# Designing a minibinder for a phage tail tube assembly chaperone

The target is a phage tail tube assembly chaperone from Limosilactobacillus.

Target sequence: MKIDTTPLGIGKQSIEVNGSWGEIDQADELMISLYSIDAAGDNIVAGLKAERTLMKQAMEFFKNIFHLDKKQADQIYNKVDGQVMNLYITYVCGLIKGASEQSFAKFKESLKGENETDPKGELEKANE

Starting binder: SKEKFVRALGREFIKKTMESKAPAAAQVQRIGITLVNLGAEETLDRAERRLKAIKEFTGDETVDEFLEMVRELKEFLEKLDKLN

Backbone model:
Amino acid sequence: MKIDTTPLGIGKQSIEVNGSWGEIDQADELMISLYSIDAAGDNIVAGLKAERTLMKQAMEFFKNIFHLDKKQADQIYNKVDGQVMNLYITYVCGLIKGASEQSFAKFKESLKGENETDPKGELEKANE
Amino acid sequence: SKEKFVRALGREFIKKTMESKAPAAAQVQRIGITLVNLGAEETLDRAERRLKAIKEFTGDETVDEFLEMVRELKEFLEKLDKLN
């Protein structure tokens, strides 16, 4: 599958990735790390430690699947914005797990186009 | 099911934070991603506690809007349970 790499600023528009069982396993591990930050609850230090773990695992993941050299890895670590990286992790892991190929820009637009649920309206209907 | 409402909350978190330059935006966005992907009512308590910690350590008062959204959904889901 082709993965859009323009958000990483590494001089390539896309990189071909196989989607092997090992890459799927790493993708799952990375998403678990992302979810684990919320498990810290109101513990500030635990949350920061979980965040550092996510950052380290994301870099190891991208180095492995994209075959990054040191300059490319340093570019990502030092220059890519945290909000971009949050969404990019989700984008890449989704593709590896079988989501349809699309650009990162289109992935982001799909998140804006999702319908809102109207809880107040739903509750009023249930009361009738 | 209740999962669609939790996922919808998570998508709203993502949408609002994508437009934000507030100090806590990236951290709130990760909570949104978790809500979308897990879609579980149980994650609402964790999200609320996490948001409180984020506000405390960042001082970012825009977090209060997200806290209110979580609390409103929890109340809605409780009322929905009583109607069944």

All structures and binding outcomes here are computed predictions, not measurements.

## Round 1: E12Q

Binder E12 sits on helix 1, near the target's similarly charged E116. Is E12Q predicted to bind better or worse than the starting design?

Neither, it is about the same, so the start remains the working design. Q12 only grazes target N115. Removing the negative charge seems insufficient to help.

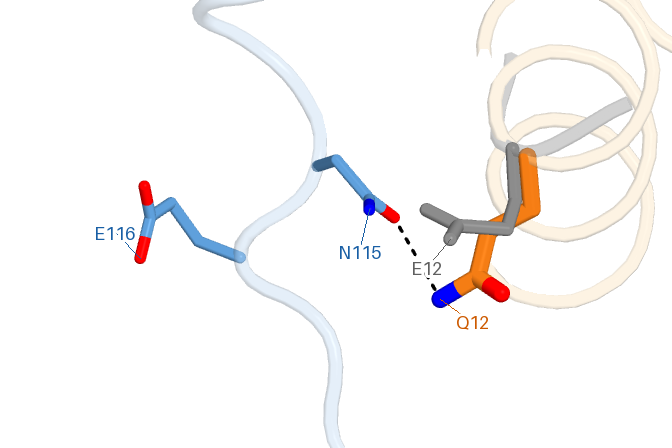
E12Q near target N115 and E116, with the old side chain gray, the new one orange and target residues blue. In every panel, a dashed line is a polar contact in that particular model; the discussion ignores those that don't recur across predictions.

## Round 2: L38F

Binder L38, on helix 2, rests against target Y35. Does L38F outperform the working design in predicted binding?

No, it underperforms. F38 finds no lasting contact, and binder N37 loses its hydrogen bond to Y35. The ring may be too bulky to settle beside this tyrosine.

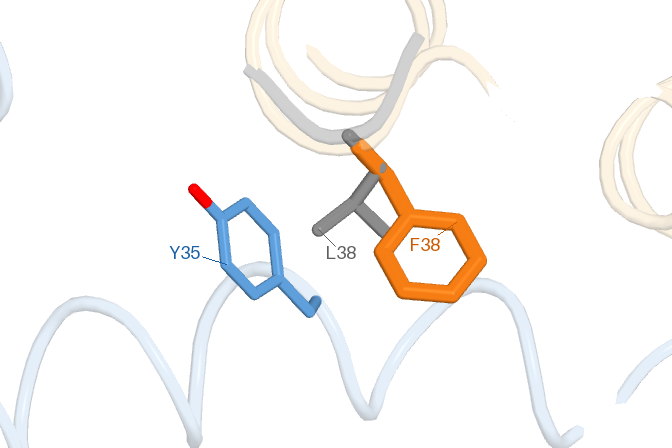
L38F beside target Y35.

## Round 3: E12K

Binder E12 still lies near the acidic target E116. Does E12K leave predicted binding intact?

Yes, and it improves it, so E12K joins the working design. K12 has no stable partner on the target. Since neutral glutamine only ties, the gain may come from longer-range attraction to this acidic stretch.

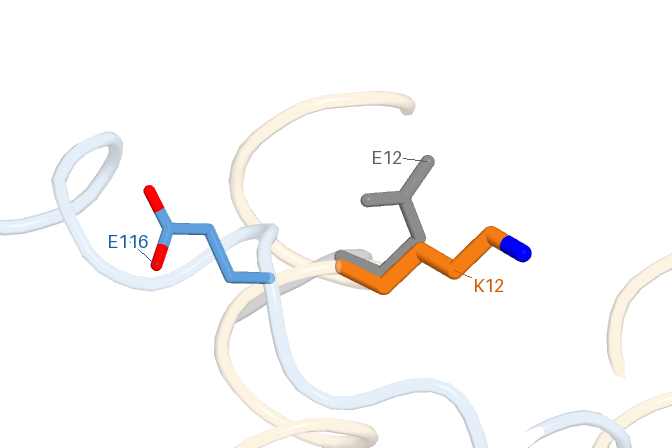
E12K near target E116.

## Round 4: R46I

Binder R46, on helix 3, leans on target D38. Can R46I be expected to out-bind the working design?

No, it falls far short. I46 still touches D38, which gains a hydrogen bond from binder T34, while binder I33 loses target L34. A hydrophobic side chain probably complements the aspartate less well than a positive one.

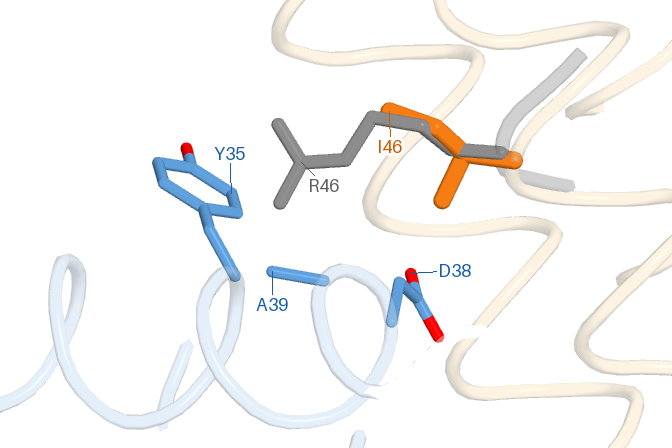
R46I with target Y35, D38 and A39.

## Round 5: R30N+R50L

Binder R30, on helix 2, forms a salt bridge with target E51 and a hydrogen bond with N86. Binder R50, on helix 3, touches target D38 and hydrogen-bonds to the backbone of G41 and N43. Would R30N+R50L tighten or loosen the modelled grip?

Loosen it, by a lot. The binder can no longer be placed reliably on the target. Losing both arginines' polar interactions is a plausible cause, though neither swap can be blamed individually.

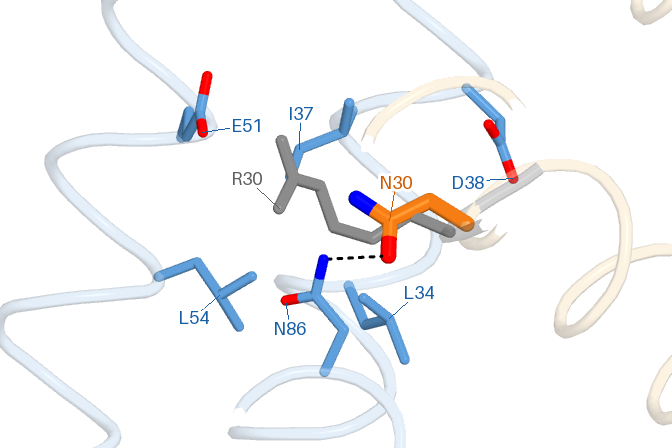
R30N with target residues including D38, E51 and N86.

## Round 6: R11K

Binder R11, on helix 1, lies against target E114. Is R11K predicted to bind better or worse than the working design?

Neither, it is about the same, and R11 stays. K11 keeps the contact and adds a salt bridge to E114. Either positive side chain apparently suits this loop residue.

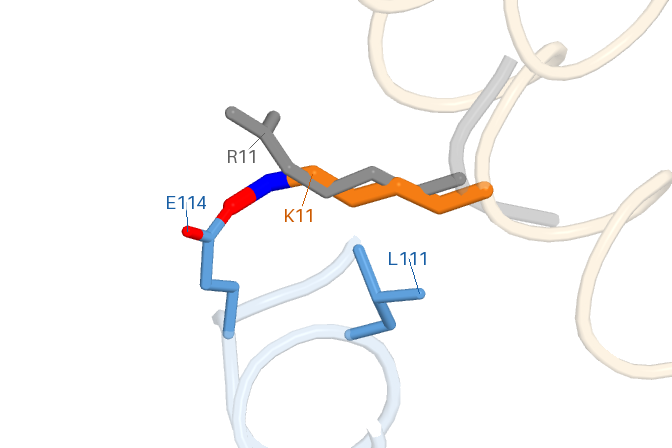
R11K near target L111 and E114.

## Round 7: N37E

Binder N37, on helix 2, touches and hydrogen-bonds to target Y35. Does N37E outperform the working design in computed binding?

No, they perform alike, so the swap is dropped. E37 preserves both interactions, probably because glutamate can also accept a hydrogen bond from tyrosine.

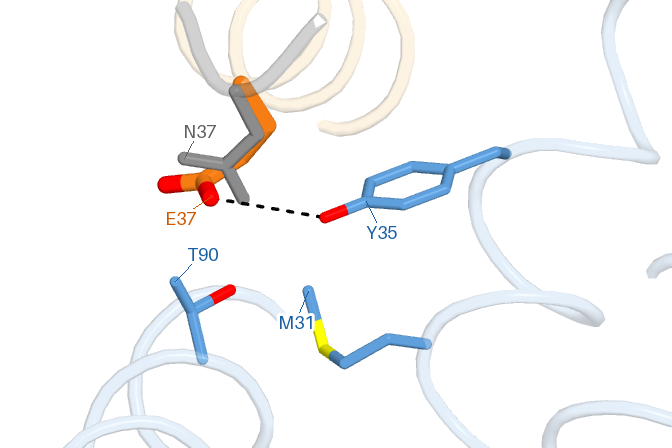
N37E with target M31, Y35 and T90.

## Round 8: A53K

Binder A53, on helix 3, sits against D42 in a target loop. Does A53K leave predicted binding intact?

No, it impairs it severely. K53 reaches target D42 and I44, but binder R49 and R50 lose interactions with target G41, and R50 also leaves D38. The long lysine likely crowds the loop, outweighing any attraction to D42.

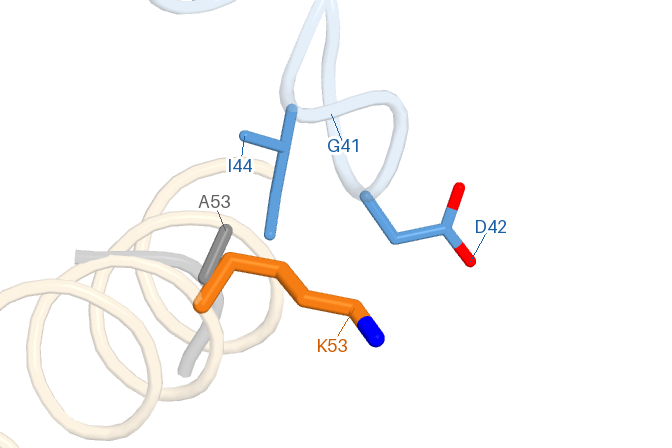
A53K beside target G41, D42 and I44.

## Round 9: R50H

Binder R50 contacts target D38 and hydrogen-bonds to the loop backbone at G41 and N43. Can R50H out-bind the working design in the predictions?

No, it falls short. H50 touches target I37, D38 and G41 and hydrogen-bonds to D38, but the backbone bonds disappear, and binder E56 loses target I44. Histidine probably lacks the reach and charge that let arginine hold the loop.

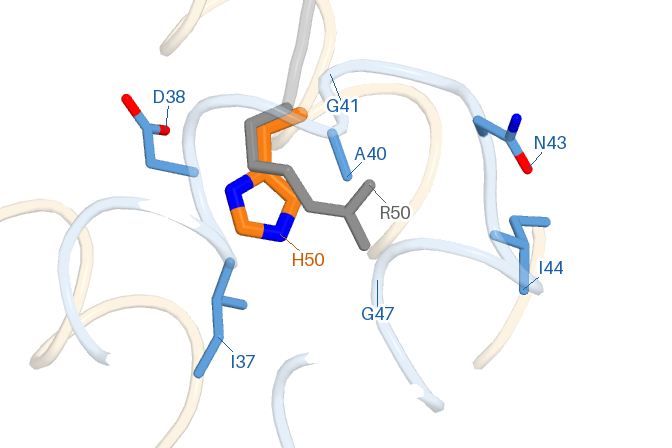
R50H among target residues including I37, D38, G41 and N43.

## Round 10: N37H+T43Q

Binder N37 hydrogen-bonds to target Y35, while binder T43, on helix 3, has no regular target contact. Would N37H+T43Q tighten or loosen the predicted grip?

Tighten it, and both swaps enter the working design. H37 keeps the interactions with Y35, and Q43 remains without a partner. Binder R30 gains a salt bridge to target D38, while it and binder Q29 lose hydrogen bonds to target N86. Histidine's ring may suit the tyrosine, or glutamine may stabilize its helix, but the two effects cannot be separated.

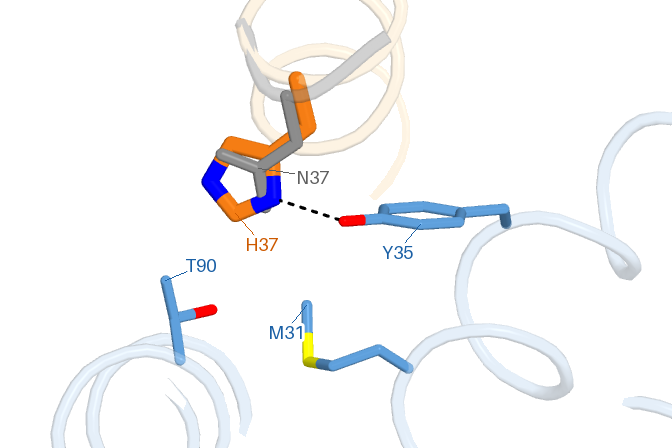
N37H with target M31, Y35 and T90.

## Round 11: M18F

Binder M18, on helix 1, nestles against target L87, K108 and K112. Is M18F expected to bind better or worse than the working design?

Neither, it is about the same, and M18 stays. F18 keeps both lysine contacts but loses L87, suggesting some latitude in hydrophobic shape here.

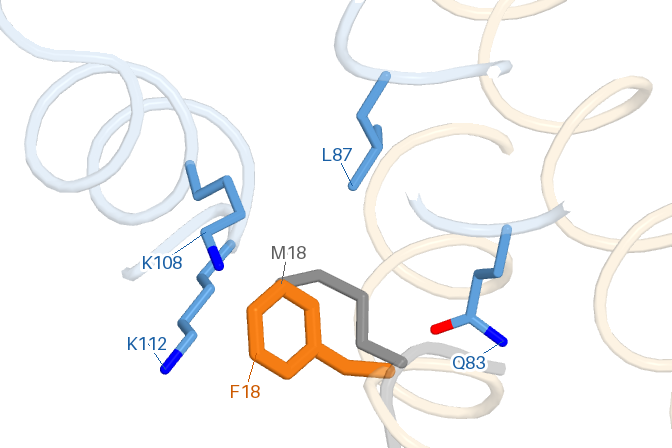
M18F with target Q83, L87, K108 and K112.

## Round 12: L80E

Binder L80, on helix 4, just brushes target A126. Does L80E outperform the working design in modelled binding?

No, they perform alike, and L80 is retained. E80 makes no persistent contact, and binder F5, K79 and L83 lose target T117, L123 and A126, respectively. These contacts appear to contribute little.

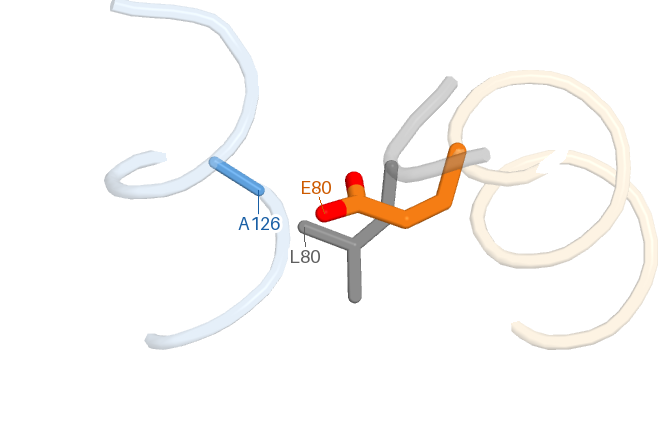
L80E near target A126.

## Round 13: F57L

Binder F57, on helix 3, presses against target I44 and L48. Does F57L leave predicted binding intact?

Yes, and it improves it, so F57L is carried forward. L57 touches only L48. Binder Q29 and R30 recover their hydrogen bonds to target N86, as R30 leaves target D38 and settles against E51. The smaller hydrophobic side chain may let helix 2 seat better.

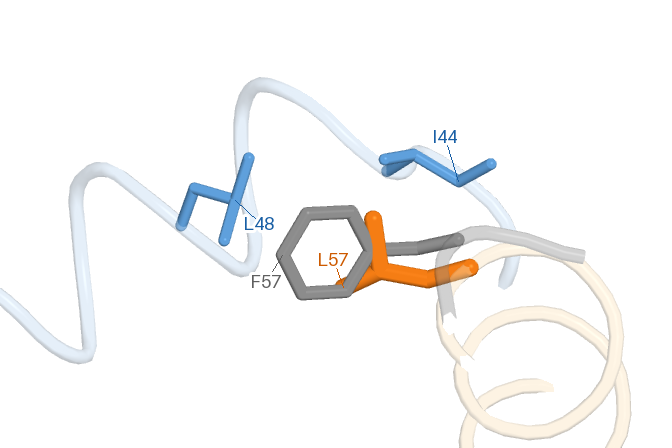
F57L beside target I44 and L48.

## Round 14: T34K

Binder T34, on helix 2, rests on target Y35. Can T34K be expected to out-bind the working design?

No, it falls far short. K34 adds a salt bridge to target D38 and a hydrogen bond to the Y35 backbone, but binder L38, R49 and R50 lose target Y35, D42 and A40, respectively. Making room for lysine probably costs more than its new bonds return.

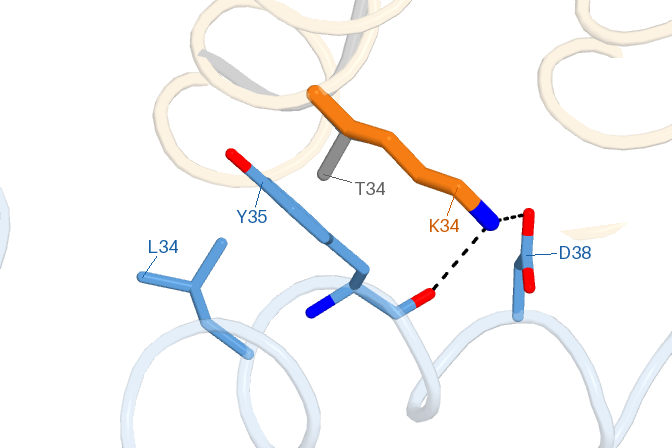
T34K with target L34, Y35 and D38.

## Round 15: I33Q

Binder I33, on helix 2, fits against target L34, N86 and T90. Would I33Q tighten or loosen the computed grip?

Loosen it sharply. Q33 touches target L87 and hydrogen-bonds to T90, but binder S20 and Q29 lose their hydrogen bonds to target Q83, and Q29 also loses its bond to N86. A polar amide likely fits this partly hydrophobic patch poorly.

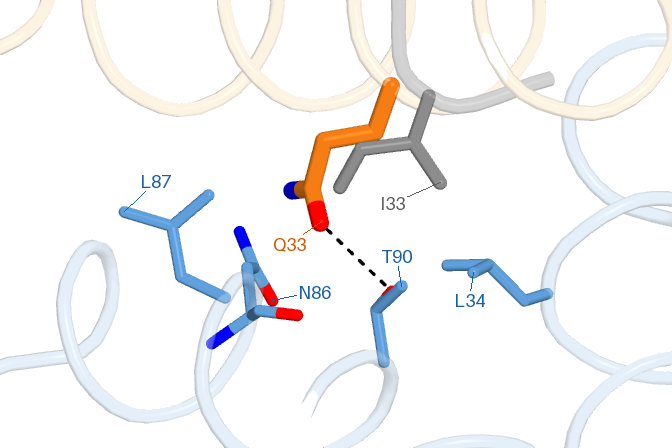
I33Q among target L34, N86, L87 and T90.

## Round 16: R30K+F76V

Binder R30 engages target E51 and N86, while binder F76, on helix 4, lies against target P119, E122 and L123. Is R30K+F76V predicted to bind better or worse than the working design?

Neither, it is about the same, and the pair is not kept. K30 preserves the E51 salt bridge and N86 hydrogen bond, and V76 still touches P119 and L123. Both swaps may retain the chemistry that matters, though opposing effects could also cancel.

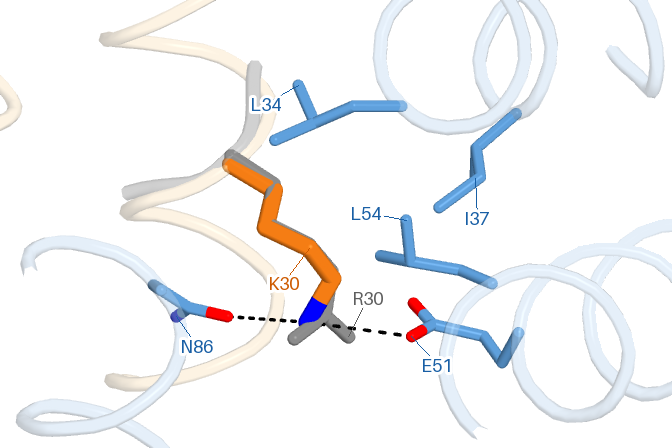
R30K with target residues including I37, E51, L54 and N86.

## The final design and what the target favors

The best design is the one from round 13, carrying E12K+N37H+T43Q+F57L. It is predicted to bind far better than the start, with a confidently modelled interface.

Final binder: SKEKFVRALGRKFIKKTMESKAPAAAQVQRIGITLVHLGAEEQLDRAERRLKAIKELTGDETVDEFLEMVRELKEFLEKLDKLN

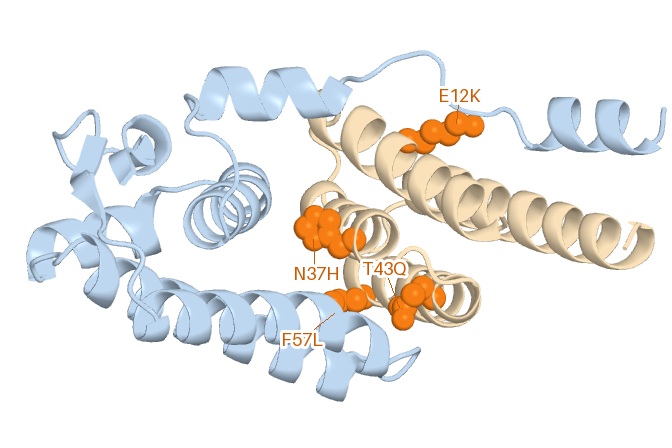
The final complex, with the target pale blue, the binder pale orange and side chains that differ from the start as orange spheres.

On binder helix 2, the predictions favor hydrophobic I33 against target L34, N86 and T90. Nearby, binder Q29 hydrogen-bonds to target Q83 and N86, and a long positive side chain at binder position 30 reaches target E51 and N86. Target Y35 is best served by the binder's compact T34, its L38 and a hydrogen-bonding residue at 37, with histidine favored when accompanied by Q43.

On binder helix 3, they favor arginines at 46 and 50 facing target D38 and the adjoining loop, a small residue at 53, and leucine over phenylalanine at 57. On binder helix 1, lysine at 12 is preferred near target E116. Binder positions 11, 18 and 80 tolerate the swaps tried.

The predictions argue against adding bulk at binder positions 34, 38 or 53, making 33 polar, or giving up R46 or R50. A new salt bridge or hydrogen bond is not expected to help if it displaces the contacts around it.